Designing a minibinder against a Pectobacterium DUF3168 domain-containing protein

The target sequence is MTETDIYPLISDLSGGNVYPYIIPLNAEGEPAISPPWVVFSFVSQPSADVLCGPAETTSSVQFDVYAKTIAQAREICAEVIAALSPLAPGNQMLTQGHDTESSLYRCTAELQFID

The starting binder, 73 residues long, is SRSRREAAEERLREALREYDEALREAGASEDEYELFEKFFESLASLPVDSLFARQAERLRESVERLVEEVRRR

The predicted pose of the binder on its target:
């Protein structure tokens, strides 16, 4: 599984503000786009004690939604999860927060995919 | 150091050039080209700070993995 499997399913969410790993920044290092936006990234797989057995691979993908309100962040986060249902994601972890530096609310979903 | 950051940036630019070439050779979909453009925008945005080399390396590894997938077609 790669970013090519994920991006088409969520690309229209958040008004098209969907980016791998990092959003566009300006010369000052501030966001060059307006919220809301979604950032997604593949989390490193544990390699020590790697499972000796089945050929199946688990991919963990983290989705960070930023918005001006917690309600909007939650709504877009739910839309991301729903849009990924064709990939039958397993274990779901949700966290929420407020980024003091940007004054934005964040909803993070970490989803696991078996391929 | 700045020379490490410049080297990391150059390796990432090279990976993006290979990705563009692989997509063209494979006749890639509109969504695949859009994803490529998003990676390119991320390169242009990498902050020049103590984390720059790590972030550039994460992007480069992802792009190289995508090039390999496209070229298997």
């Amino acid at each position: 599984m790669t970013e090519t499997d994920i991006y088409p399913l969520i690309s229209d969410l958040s008004g098209g503000n969907v980016y791998p790993y990092i959003i566009p920044l300006n010369a000052e290092g501030e966001p060059a786009i307006s919220p809301p936006w979604v950032v997604f990234s593949f989390v490193s797989q544990p390699s020590a004690d790697v499972l000796c057995g089945p050929a199946e691979t688990t991919s963990s993908v983290q989705f960070d939604v930023y918005a001006k309100t917690i309600a909007q962040a939650r709504e877009i986060c739910a839309e991301v999860i729903a849009a990924l249902s064709p990939l039958a994601p397993g274990n779901q972890m949700l966290t929420q927060g407020h980024d003091t530096e940007s004054s934005l609310y964040r909803c993070t979903a970490e989803l696991q995919f078996i391929d | 150091s700045r020379s490490r950051r410049e080297a990391a940036e150059e390796r990432l630019r090279e990976a993006l050039r290979e990705y563009d070439e692989a997509l063209r050779e494979a006749g890639a979909s509109e969504d695949e080209y859009e994803l490529f453009e998003k990676f390119f925008e991320s390169l242009a945005s990498l902050p020049v700070d103590s984390l720059f080399a790590r972030q550039a390396e994460r992007l480069r590894e992802s792009v190289e993995r995508l090039v390999e997938e496209v070229r298997r077609r």

The site on the target combines a helical stretch (E3, T4, Y7, P8), a strand (V18, Y19, P20) and loop residues, including G16 and Y21 through L25. The binder meets it mainly with helices 2 and 3. All structures and binding changes here are computed, not measured. Mutations are always in the binder, and each mutant is built on and compared with the running best, initially the starting design.

1. What happens to affinity for the target when K38H is introduced? Predicted affinity falls. From helix 2, K38 lies against target Y7, Y19 and P20, hydrogen-bonding to Y7 and the backbone of G16 and V18. Histidine keeps the V18 bond and touches the tyrosines but loses the rest, probably because it lacks lysine's reach.

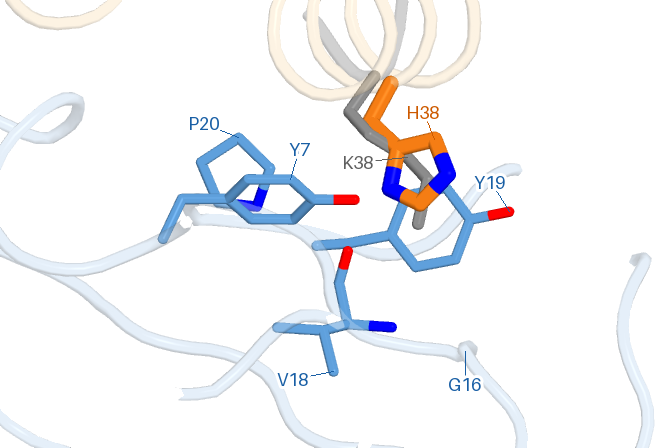
K38H beside target Y7, G16, V18, Y19 and P20, with the old side chain gray, the new one orange and target residues blue. Here and below, any dashes link polar atoms that lie close in one sampled model; only those that persist from model to model count as bonds in the text.

2. What does S45V+S62H do to affinity? It lowers it, by prediction. In helix 2, valine still touches target P24 and L25 but loses serine's hydrogen bond to the L25 backbone. In helix 3, H62 stays against target Y21 but drops the bond to E3. Either change could be responsible.

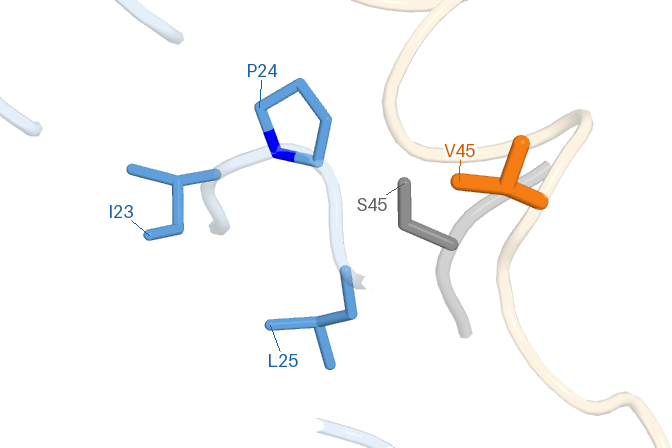
S45V with target I23, P24 and L25.

3. Is the R58Q mutant going to bind worse? No, it is predicted to bind better. In helix 3, arginine rests on target Y21, which glutamine only grazes here, while binder E69 gains hydrogen bonds to target T2 and T4. The benefit may be indirect, through a small shift of the helix. R58Q enters the running best.

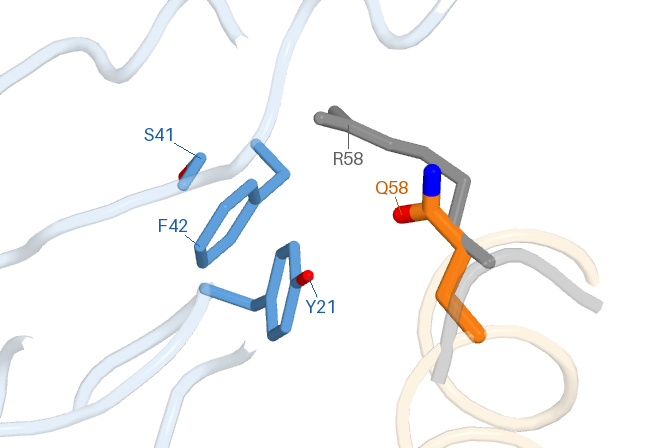
R58Q with target Y21, S41 and F42.

4. For binding, is L35I+F52V an upgrade or a downgrade? A large predicted downgrade. L35, in helix 2, fits against target E3, T4 and Y7, and isoleucine loses T4. In the loop after that helix, F52 covers target I22 and L25, while valine makes no lasting contact. Hydrogen bonds from binder K38 and E69 also go. Lost hydrophobic cover is a plausible cause, though the mutations are not separated.

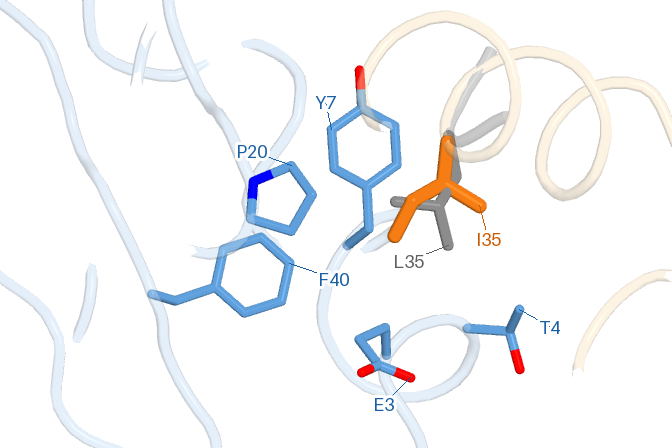
L35I with target E3, T4, Y7, P20 and F40.

5. How does affinity respond to L35F+L59F? Computed affinity falls. F35 keeps leucine's contacts and adds target P20 and F40. In helix 3, however, F59 loses leucine's hold on target Y21. Binder F52 also leaves target I22 and L25, and binder E69 nears the like-charged target D5. These costs may outweigh the extra contact at 35.

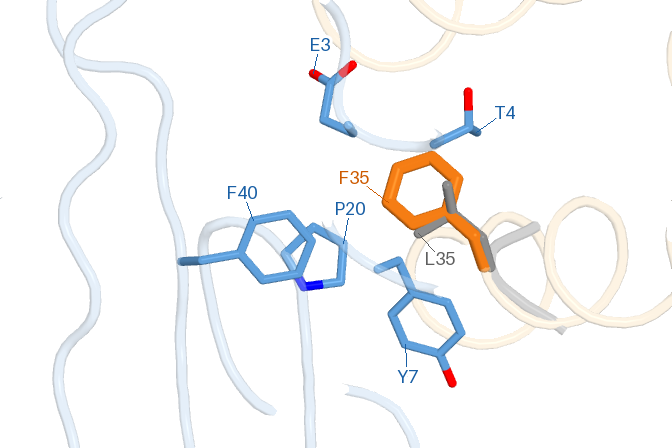
L35F with target E3, T4, Y7, P20 and F40.

6. What does L35Y alone do to affinity? It lowers it sharply in the model. Tyrosine retains target E3, T4 and Y7 and adds P20, but binder F39 loses target E3 and Y21, and binder K38 loses its bond to target Y7. A large ring tipped with a polar hydroxyl seems to fit poorly here and unsettle its neighbors.

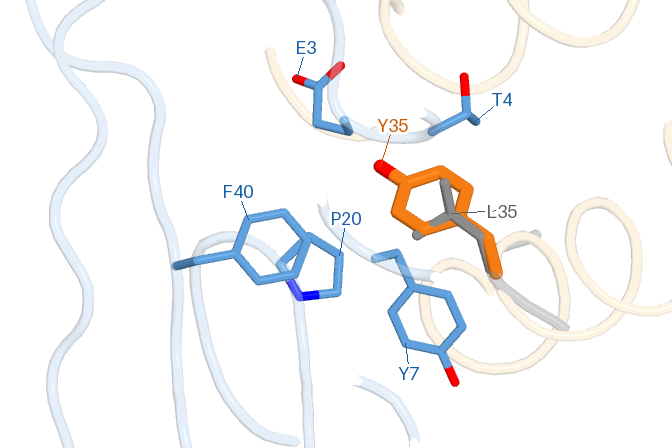
L35Y with target E3, T4, Y7, P20 and F40.

7. Will E34I+P47M bind worse? Yes, far worse, as predicted. E34, in helix 2, leans on target Y7 and hydrogen-bonds to it, which an isoleucine side chain cannot do. Loop residue P47 only skims target L25, N26 and G29, though its rigidity may shape the loop. The mutant cannot be placed reliably on the target, so its contacts offer no explanation.

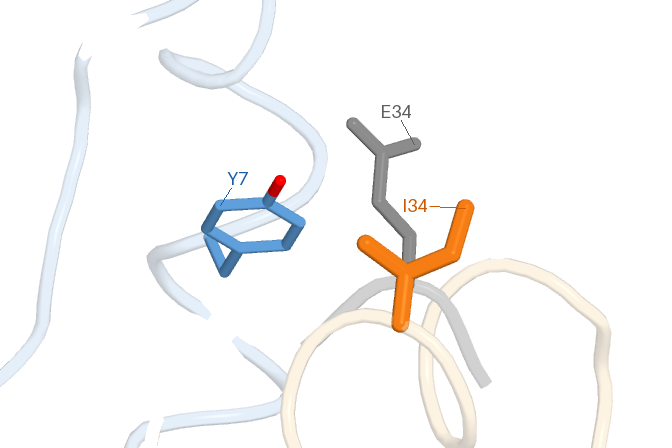
E34I with target Y7.

8. Is Y33M+S62A an upgrade or a downgrade? A predicted upgrade. Position 33, in helix 2, makes no lasting target contact with either residue. A62 gives up serine's hydrogen bond to target E3, so that bond is dispensable. Binder Q55 gains contact with target I22, while binder E69 loses its hydrogen bonds. Alanine may help by stabilizing helix 3, but neither mutation is tested alone. Both are carried forward.

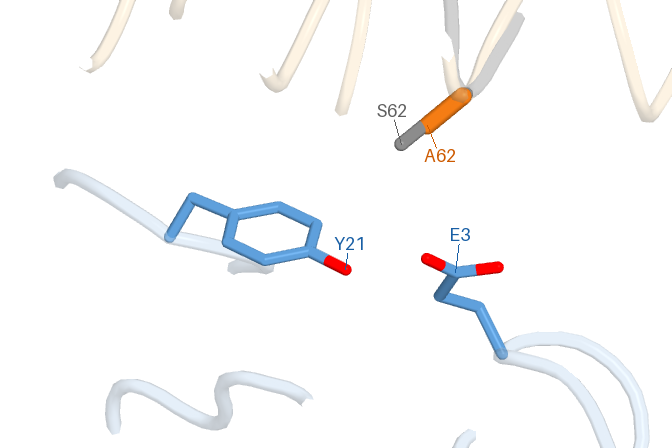
S62A with target E3 and Y21.

9. What happens to affinity with S29T+F52Y? Modelled affinity rises. Loop position 29 stays clear of the target. Y52 covers target I22 and L25 as phenylalanine did, keeping a broad ring on these hydrophobic side chains, and binder F39 loses target Y21. The contacts do not explain the gain. Both mutations join the running best.

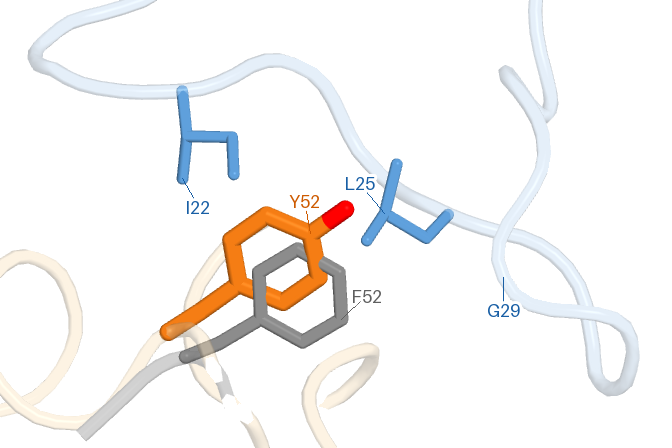
F52Y with target I22, L25 and G29.

10. What does E41Y+L46D do to affinity? It lowers it greatly, by prediction. E41, in helix 2, hydrogen-bonds to target Y19 and touches P24, whereas tyrosine holds on to neither. Loop residue L46 sits on target I22 and L25, but aspartate scarcely reaches I22. Losing a polar partner and putting charge beside a hydrophobic patch probably both hurt.

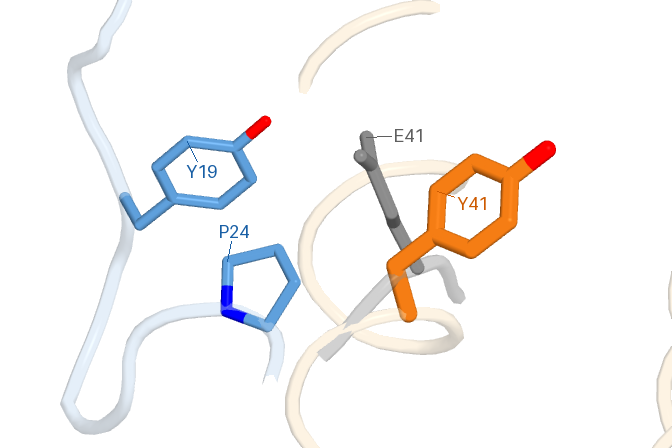
E41Y with target Y19 and P24.

11. Is E34F+K38D+S42K+L46F going to bind worse? Yes, the prediction is much worse. F34 touches target Y7 and Y19 but loses the hydrogen bond to Y7. D38 touches only target P20, giving up lysine's backbone bonds, and binder E41 leaves target Y19. F46 keeps target I22 but loses L25. In helix 2, K42 retains serine's bond to the target I22 backbone and adds one to P20, which apparently cannot compensate. No single mutation can be blamed.

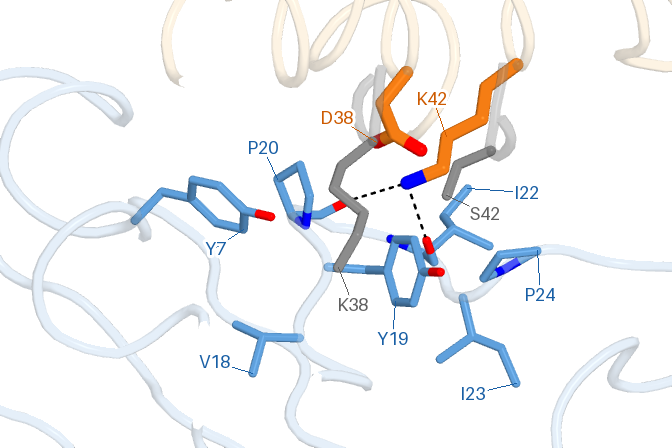
S42K and K38D with target Y7, V18, Y19, P20, I22, I23 and P24.

12. Upgrade or downgrade: K38F+S45H? A steep downgrade in the model. F38 lies against target Y19, P20 and I22, but its ring cannot replace lysine's bonds to the G16 and V18 backbone. H45 loses target P24 and L25, including the backbone bond, and binder E41 again leaves target Y19. As in mutants 1 and 2, these positions seem to need well-placed hydrogen-bond donors.

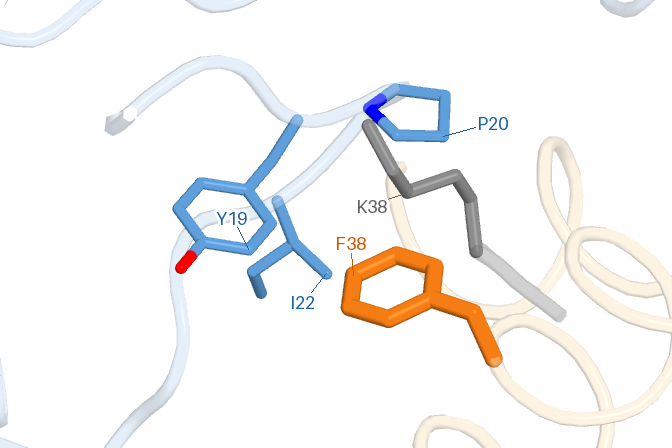
K38F with target Y19, P20 and I22, the old binder laid onto the new pose.

13. What becomes of affinity with L35K+L46R? Predicted affinity falls steeply. The leucines covered target E3, T4 and Y7 (from 35) and I22 and L25 (from 46). No dependable bound arrangement emerges, so the new contacts are unknown. Burying charges where nonpolar side chains sat is a likely cost.

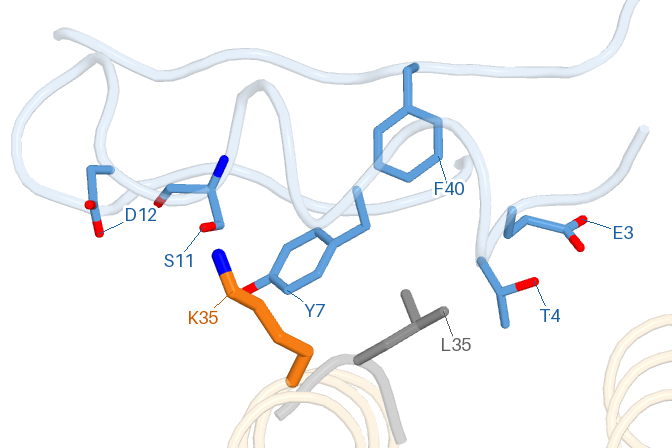
L35K with target E3, T4, Y7, S11, D12 and F40, the mutant laid onto the earlier design's pose.

14. What does E21R+F39I+L46I+E69H do to affinity? It raises it, by prediction. Position 21, in helix 1, stays off the target. In helix 2, F39 touched target E3 and P20, while isoleucine only brushes P20. I46 keeps a hydrophobic contact with target I22 but loses L25. In helix 3, H69 settles on target T4, which glutamate merely grazed. Removing negative charge may suit this acidic target, but the credit cannot be divided. All four are kept.

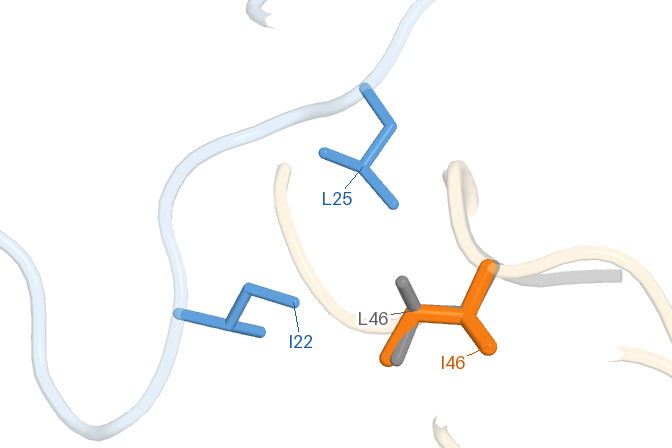
L46I with target I22 and L25.

15. Does A22R+L35F bind worse? No, it is expected to bind about equally. Position 22, in helix 1, has no lasting target contact before or after. F35 keeps target E3 and Y7 and trades T4 for P20 and F40, while binder D31 loses target P8. A nonpolar ring thus seems tolerable here, perhaps helped by the smaller I39 nearby. The running best is unchanged.

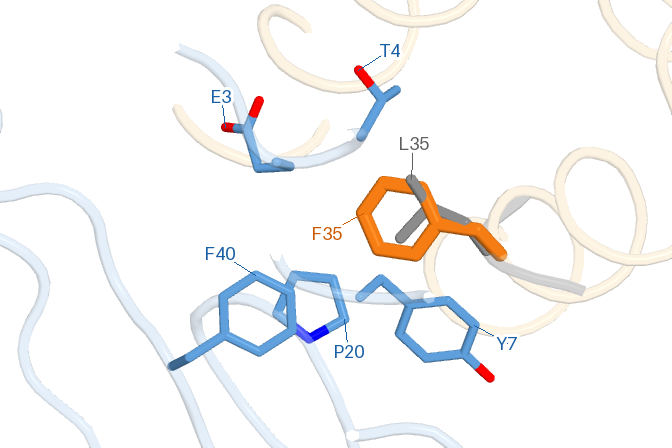
L35F with target E3, T4, Y7, P20 and F40.

16. Is G27R an upgrade or a downgrade? A large predicted downgrade. Neither residue engages the target from this loop between helices 1 and 2, and the only change in contacts, binder L66 meeting target T4, does not explain the drop. Glycine may allow a turn geometry that arginine strains.

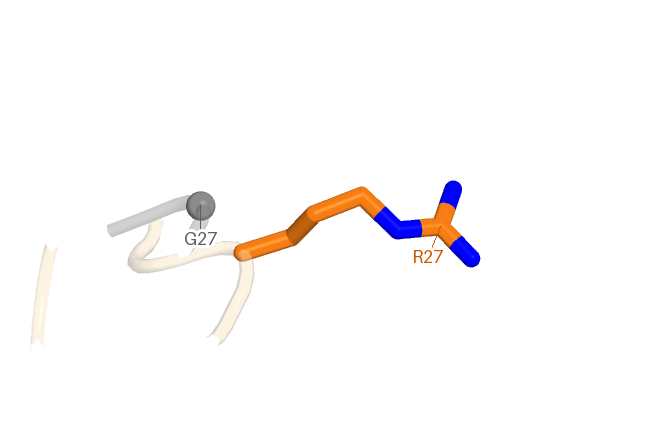
G27R, with no target residue close enough to be drawn.

The best design overall is mutant 14, which carries E21R+S29T+Y33M+F39I+L46I+F52Y+R58Q+S62A+E69H. It is predicted to bind far better than the start, with a confidently modelled interface.

Its sequence is SRSRREAAEERLREALREYDRALREAGATEDEMELFEKIFESLASIPVDSLYARQAEQLREAVERLVEHVRRR

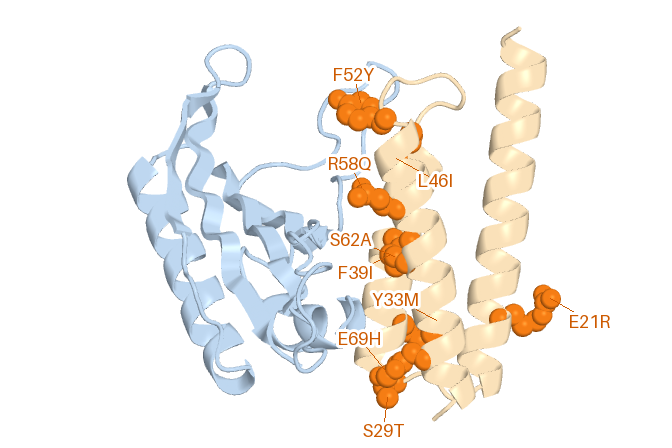
The whole final complex, with the target pale blue, the binder pale orange and side chains that differ from the start as orange spheres.

The predictions favor a binder whose helix 2 presents a row of hydrogen-bonding side chains: E34 to target Y7, K38 to the backbone at G16, E41 to Y19, and S42 and S45 to the backbone at I22 and L25. They also favor nonpolar cover, with leucine at 35 against target Y7, leucine or isoleucine at 46 against I22, an aromatic ring at 52 over I22 and L25, and leucine at 59 against Y21. Helix 3 does well with Q58, a small A62, H69 on target T4 and the salt bridge from R65 to target E3, though R65 is never varied. Much of this evidence comes from combined mutations. The predictions disfavor charge at 35 or 46, tyrosine at 35, rings or purely hydrophobic side chains in place of E34, K38, E41 or S45, and arginine in place of the turn residue G27.